The target is D-alanyl-D-alanine dipeptidase from Pseudomonadota.

Target sequence: MHAPLRPVRHHAVDIRLAYATPDNFTGQVIYEDVPAMLHHHAADALDRAAERAWAQGWRIGLLDAYRPGAAQERLWSIRPDPMYVADPAIGSDHTRGIAVDVTLIDAGGMVLDMGSDFDEASERSHHGYAGLDPVALHNRTTLLTLMEEAGFCRHPYEWWHYALPAAQSYPLLHTIGAY

Starting minibinder sequence: MSPADRALLERLNEIMEELIEAARSGRYRAADEQVFQQVVRSVEARGFADDPYYQRLYREALRALGR

Here is the predicted structure of the unmutated complex.
């Protein structure tokens, strides 16, 4: 039996895990030794998106990927609001290894303007937000096209969040070695 | 019911109330449907489904959505 999670590794993916630093909504380091991992189906899809991004002069910034069950519980304990943190009782697609939080990075290493910050809890982060600057709208549309053509589905309230469909086919993986 | 569970149920009911308003005002979108499904799943997983106020909101939501 093969472990479902594998490391993220692609020349056009910049690993910048937000929860590995205090620069996230909690202000705390949540990941102390959590590598960037994904279910191999999602890792393959991300590789496809990254290769297409590379061909267009972009890199994908990976802000989150596999999230251990303990990390999900810790996020929930800090913000127990289902609008902002997936209820651990139903589980997060990140803990299934099938969700990524992503942005675009240009050839110079600059994160593109997406119109709101990663994990910003506001309507400005929603797809379809009417007040979005045209540059940010273009950048979000570029990211959306890359991710959906690779087989991901958007989260309607979070411009950064993409997941494989059919989450019920992917069990929660509490730790990196879980099956 | 613990205080944390009560607070969560109250929040889930608030979200459902917002979804009902969106449906009645013609502003209900695909994003709202995803939230609706998450609320229903959380209520079920947490064992809150028999709460009378939630049940009234759930039926009201179904009616507002034409279901």
């Amino acid at each position: 039996m093969h472990a479902p999670l594998r490391p993220v590794r692609h020349h056009a993916v910049d690993i910048r895990l937000a929860y590995a630093t205090p620069d996230n909504f909690t202000g705390q380091v949540i990941y102390e030794d959590v590598p960037a991992m994904l279910h191999h189906h999602a890792a393959d899809a991300l590789d496809r998106a990254a290769e297409r991004a590379w061909a267009q002069g972009w890199r994908i910034g990976l802000l989150d990927a596999y999230r251990p069950g303990a990390a999900q519980e810790r996020l929930w304990s800090i913000r127990p609001d289902p609008m902002y943190v997936a209820d651990p009782a139903i589980g997060s697609d990140h803990t299934r290894g099938i969700a990524v939080d992503v942005t675009l990075i240009d050839a110079g290493g600059m994160v593109l303007d997406m119109g709101s910050d990663f994990d910003e809890a506001s309507e400005r982060s929603h797809h379809g937000y009417a007040g979005l600057d045209p540059v940010a709208l273009h950048n979000r549309t570029t990211l959306l096209t890359l991710m959906e053509e690779a087989g991901f589905c958007r989260h309607p309230y979070e411009w950064w969040h993409y997941a494989l469909p059919a989450a019920q086919s992917y069990p929660l993986l509490h730790t990196i070695g879980a099956y | 019911m613990s205080p944390a569970d009560r607070a969560l149920l109250e929040r889930l009911n608030e979200i459902m109330e917002e979804l009902i308003e969106a449906a009645r005002s013609g502003r209900y979108r695909a994003a709202d449907e995803q939230v609706f499904q998450q609320v229903v799943r959380s209520v079920e997983a947490r064992g809150f489904a028999d709460d009378p106020y939630y049940q009234r909101l759930y039926r009201e939501a179904l009616r507002a959505l034409g279901r």

All structures and binding effects described here are computed rather than measured, and experiments might not bear them out.

The substitution S42M, in the binder's second helix, is predicted to be very harmful. Ser42 forms a hydrogen bond with the target's Asp87, whereas the methionine variant cannot be placed reliably on the target. Either the lost hydroxyl or the added bulk could be responsible. The starting sequence remains the working design.

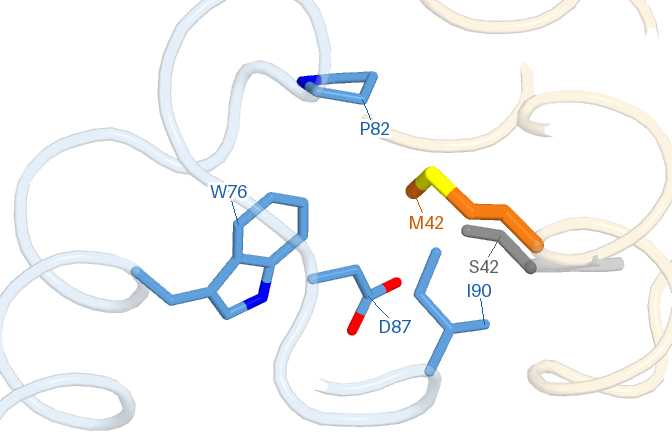
S42M is shown with target residues Trp76, Pro82, Asp87 and Ile90, with the old side chain in gray, the new one in orange and the target's residues in blue. Dashes in these pictures mark polar contacts in a single prediction; only those that persist from model to model count as bonds in the text.

With L8A, in the first helix, predicted affinity decreases sharply. Leu8 rests against the target's Trp76 and Pro82, while alanine keeps no lasting contact, probably because it is too short to reach these rings. Contacts also shift at binder Ile15 and around the start of the second helix. Leucine is retained.

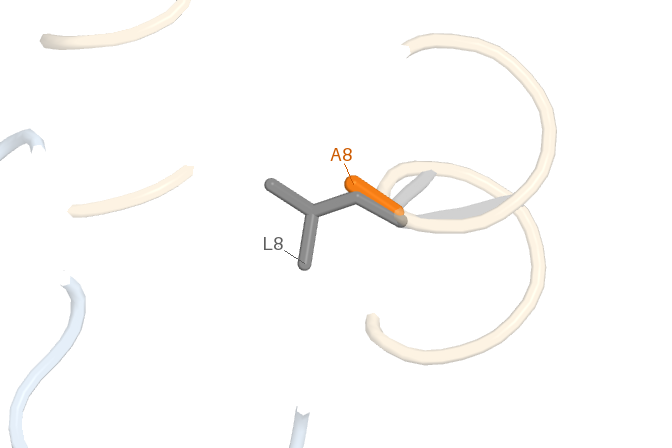
L8A is shown with the old binder laid onto the new pose and no target residue near enough to draw.

Predicted binding is greatly reduced by R11T, also in the first helix. Arg11 lies against the target's Asp81 and forms a salt bridge with it. Threonine, short and neutral, is unlikely to do the same work, and the variant has no dependable binding pose. Arginine stays.

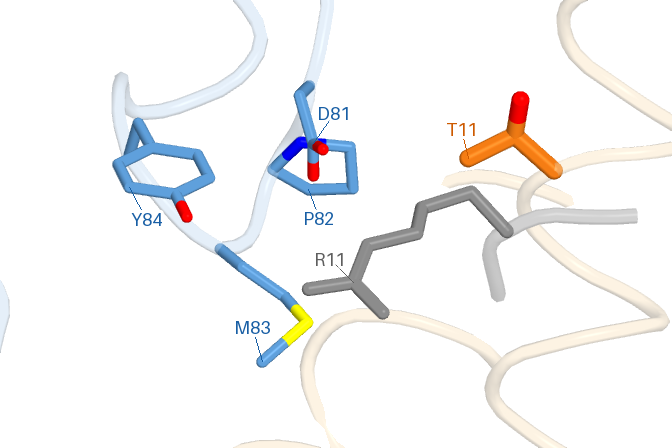
R11T is shown with target residues Asp81, Pro82, Met83 and Tyr84.

R46M, in the second helix, brings a large decrease in predicted affinity and is set aside. Arg46 makes a salt bridge to the target's Asp87 and touches its Ala89; with methionine, the binder's placement becomes uncertain. Methionine is also long and flexible, which suggests that reach without charge is not enough.

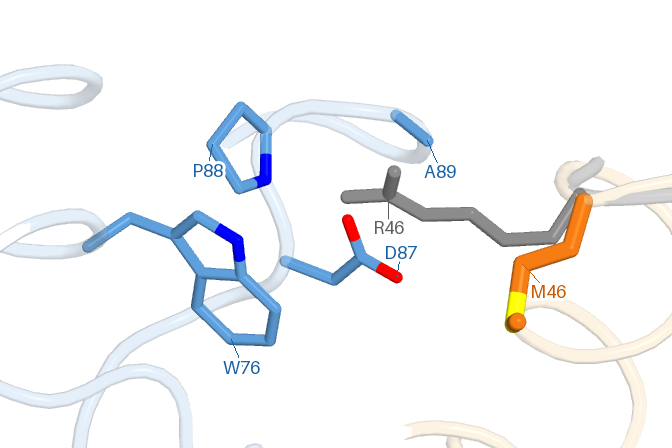
R46M is laid onto the earlier design's pose beside target residues Trp76, Asp87, Pro88 and Ala89.

At the same position, R46D is predicted to be harmful. The salt bridge gives way to a negative charge close to the target's Asp87, and binder Ser42 loses its hydrogen bond to that residue. Repulsion between the carboxylates is a likely cause, and the working design keeps Arg46.

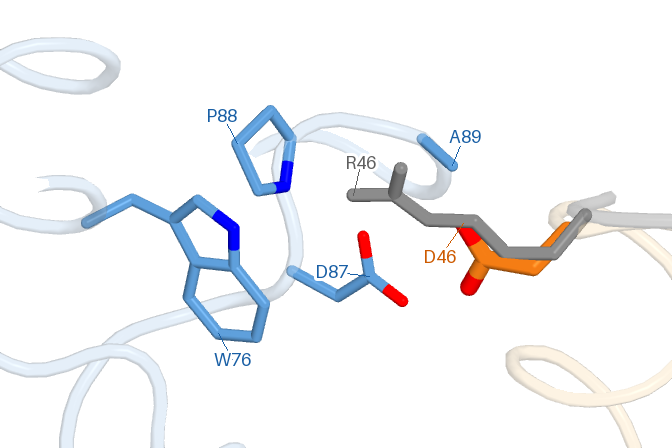
R46D is shown with target residues Trp76, Asp87, Pro88 and Ala89.

For L12V, in the first helix, predicted binding is reduced. Leu12 sits against the target's Pro82, which valine only grazes. Both side chains are nonpolar, so the loss may reflect valine's shorter reach or its lower preference for helices. The substitution is dropped.

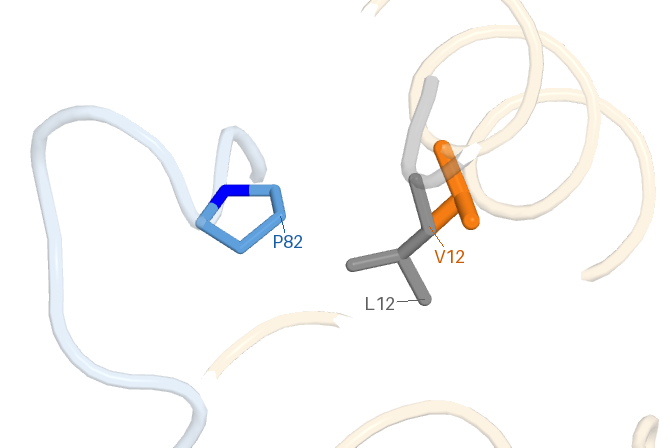
L12V is shown with the target's Pro82.

The variant R46L has much lower predicted affinity than the working design and is not kept. In place of arginine's contacts with the target's Asp87 and Ala89, no well-defined complex emerges. As with methionine, a nonpolar side chain appears to be a poor partner for the carboxylate.

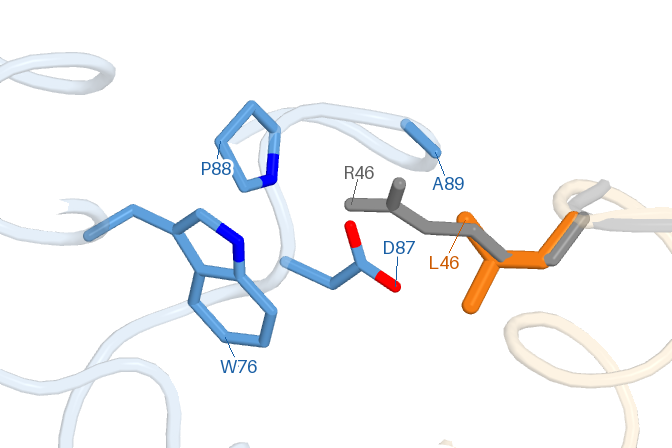
R46L is laid onto the earlier design's pose near target residues Trp76, Asp87, Pro88 and Ala89.

With V35F, in the second helix, predicted affinity increases. Val35 touches only the target's Tyr157, while phenylalanine also reaches its Met83 and His155. The larger ring probably fills more of the space among these aromatic and sulfur-containing side chains. Elsewhere, binder Ile15 gains contact with target Pro82, binder Ala31 leaves target Pro156, and binder Asp32 loses its hydrogen bond to target Tyr157. This variant becomes the working design.

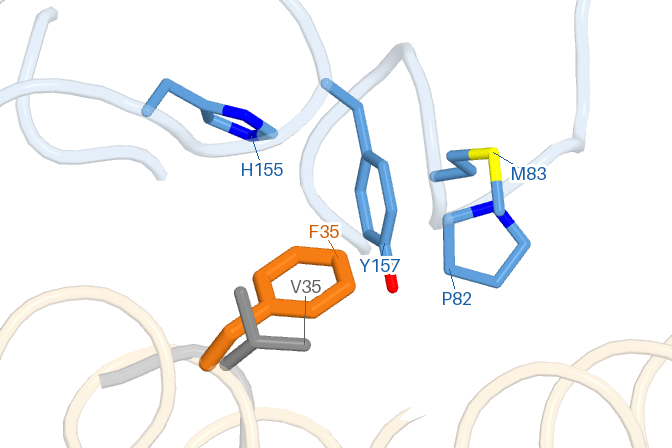
V35F is shown with target residues Pro82, Met83, His155 and Tyr157, with the old binder laid onto the new pose.

R41E reverses a charge in the second helix and is predicted to be harmful relative to the new working design. Arginine and glutamate both lie against the target's Ile90, so the contacts do not explain the difference. Arg41 is retained.

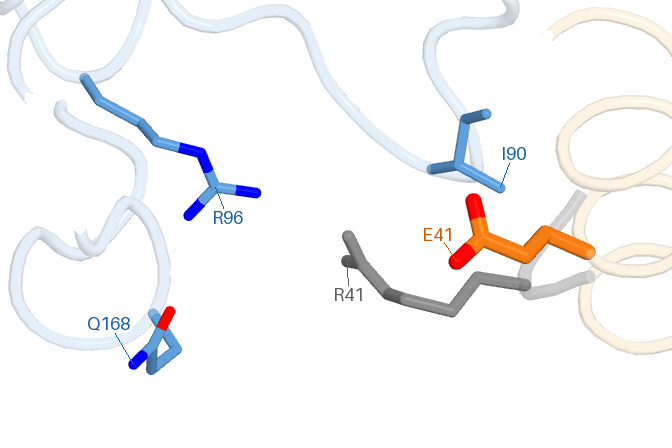
R41E is shown with target residues Ile90, Arg96 and Gln168.

Predicted affinity falls steeply with L19R, in the first helix. Leu19 only brushes the target's Tyr157, yet the arginine variant has no reliable placement. So slight a contact explains little, though a charge here might disturb the binder's own packing. Leucine stays.

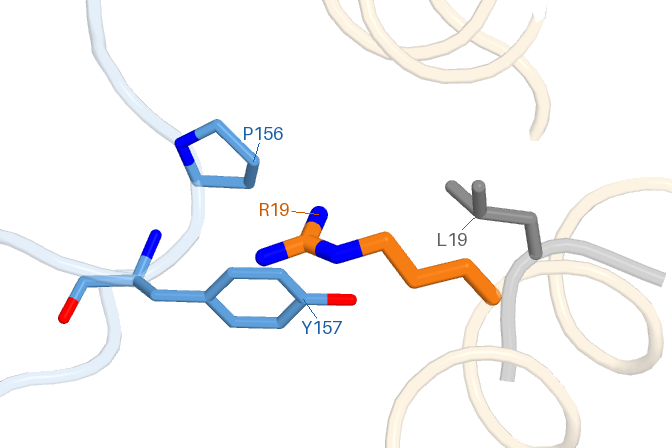
L19R is laid onto the earlier design's pose beside target residues Pro156 and Tyr157.

R46L, now made in the design carrying Phe35, is again predicted to be very harmful. Arginine still engages the target's Asp87 and Ala89, and leucine again leaves the pose unresolved. Better packing at position 35 apparently cannot make up for the salt bridge, so Arg46 remains.

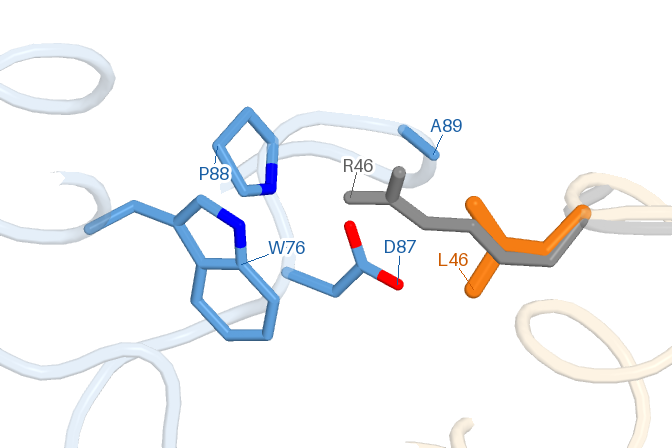
R46L in the Phe35 design is laid onto the earlier pose with target residues Trp76, Asp87, Pro88 and Ala89.

A31Y, near the start of the second helix, reduces predicted binding. In the working design Ala31 touches the target's Arg154; tyrosine keeps that contact and adds the target's Pro156. The contacts alone do not account for the loss, and the variant is set aside.

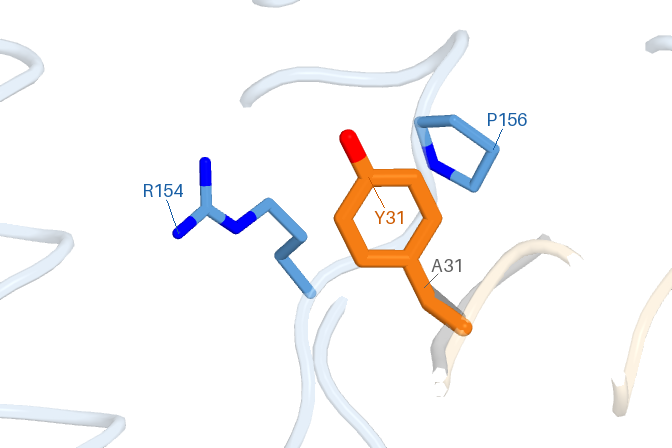
A31Y is shown with target residues Arg154 and Pro156.

Predicted affinity also decreases with A31F. Phenylalanine trades alanine's contact with the target's Arg154 for its His155, Pro156 and Tyr157. Since the ring fares poorly with or without a hydroxyl, bulk may be the difficulty, even though it touches more of the target. Ala31 is kept.

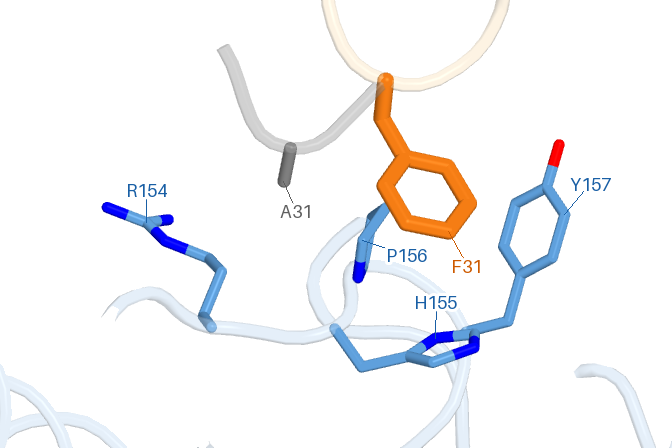
A31F is shown with target residues Arg154, His155, Pro156 and Tyr157.

F35G removes a side chain from the second helix, and predicted binding is greatly reduced. Where the ring meets the target's Met83, His155 and Tyr157, glycine scarcely reaches Met83, and binder Leu8 also loses contact with target Pro82. Lost packing is the likely cause, perhaps compounded by glycine loosening the helix. Together with the valine comparison, this suggests that the site rewards a large side chain, and Phe35 stays.

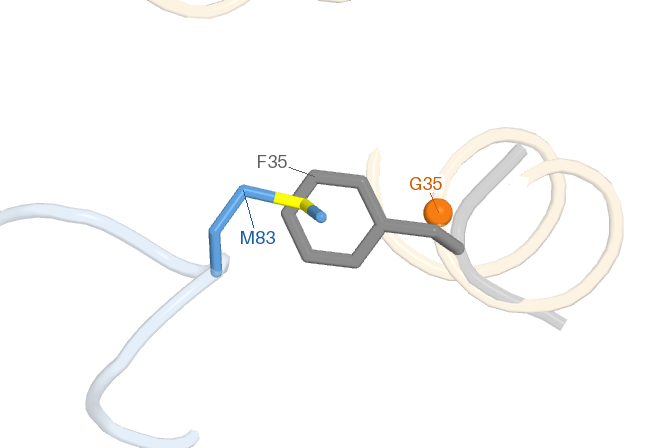
F35G is shown with the target's Met83, with the old binder laid onto the new pose.

In the first helix, I15Q is predicted to be strongly harmful. Ile15 nestles against the target's Pro82 and Met83, whereas glutamine forms a hydrogen bond to its Asp81. Binder residues Ala31, Asp32 and Phe35 gain contacts, but neither these nor the new bond seem to repay the lost hydrophobic packing. Isoleucine is retained.

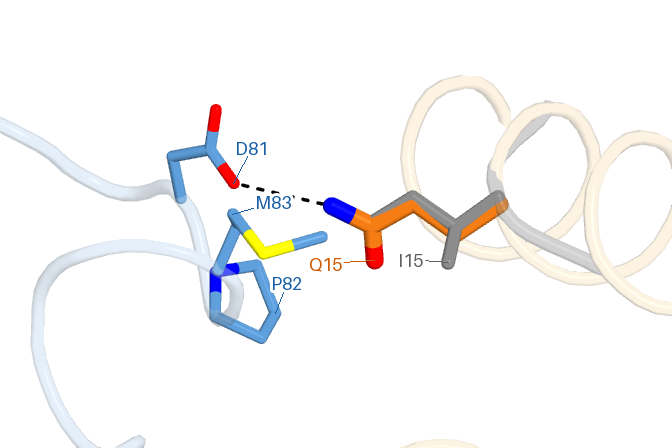
I15Q is shown with target residues Asp81, Pro82 and Met83, with the old binder laid onto the new pose.

D32F, in the second helix, is predicted to be helpful. In the working design Asp32 has no hydrogen bond to the target and only skims its Pro156, while phenylalanine settles against that residue. An aromatic face suits the nonpolar ring of proline and is easier to remove from water than a carboxylate, which may explain the gain. Phe32 joins Phe35 in the working design.

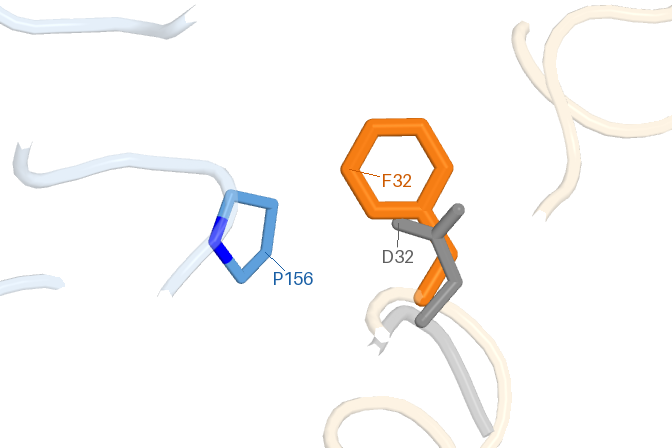
D32F is shown with the target's Pro156.

With R29D, in the loop before the second helix, predicted binding is improved. Arg29 holds a positive charge near the target's Arg154, and aspartate forms a salt bridge with it instead. Turning repulsion into attraction is the probable benefit, and binder Gln34 also gains contact with target Cys153. The substitution is carried forward.

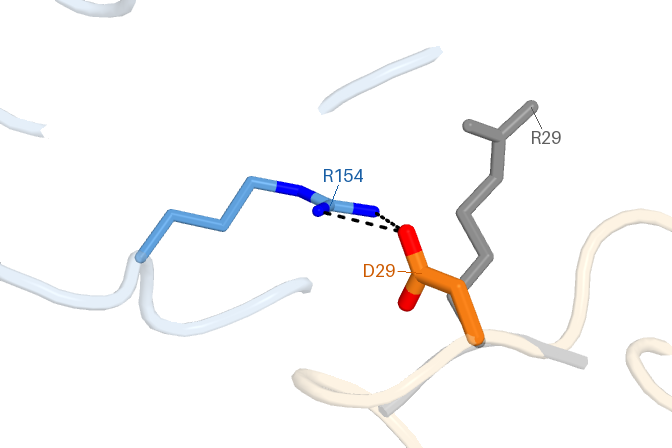
R29D is shown with the target's Arg154.

R46Y lowers predicted affinity relative to this working design and is not adopted. Tyrosine touches the target's Asp87 and Ala89 and replaces the salt bridge to Asp87 with a hydrogen bond. Meanwhile, binder Ser42 loses its packing against target Asp87 and Ile90, and binder Gln34 parts from target Cys153. A neutral donor seems to be only a partial substitute for the positive charge.

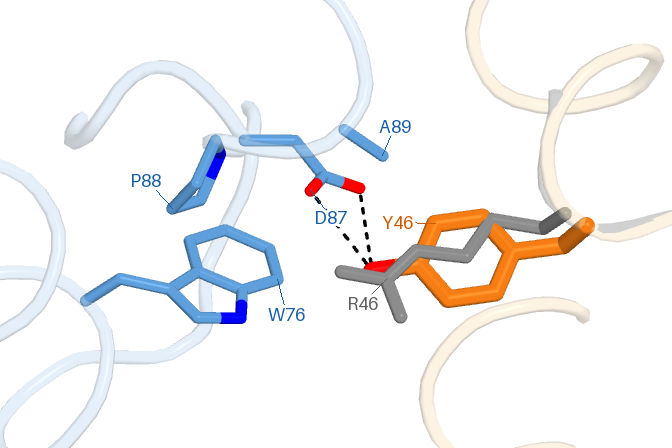
R46Y is shown with target residues Trp76, Asp87, Pro88 and Ala89.

The best design overall is R29D+D32F+V35F, whose predicted binding is greatly improved over that of the start.

Final sequence: MSPADRALLERLNEIMEELIEAARSGRYDAAFEQFFQQVVRSVEARGFADDPYYQRLYREALRALGR

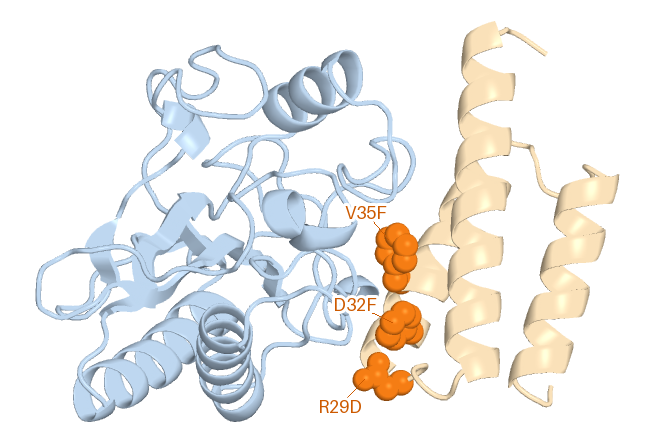
The whole final complex is shown with the target in pale blue, the binder in pale orange and the side chains of R29D+D32F+V35F as orange spheres.

The predictions favor a binder that combines nonpolar packing with matched charges along two stretches of the target. On the stretch from Trp76 to Ile90, binder positions 8, 12 and 15 call for sizeable aliphatic side chains to cover the target's Trp76, Pro82 and Met83. Arginines at binder positions 11 and 46 pair with the target's Asp81 and Asp87, respectively, and a small hydrogen-bonding serine at position 42 also engages Asp87. On the target loop from Cys153 to Tyr157, the preferred binder has an acidic residue at position 29 opposite Arg154, an aromatic ring at 32 against Pro156, and another at 35, which in the final complex meets His155, Pro156 and Tyr157.

The predictions weigh against shortening the hydrophobic side chains at binder positions 8, 12 and 35, making position 15 polar, or giving up the arginines at 11 and 46. They also disfavor like charges facing the target's Asp87 or Arg154 and, on the binder, methionine at 42, arginine at 19, glutamate at 41 and an aromatic ring in place of the small Ala31.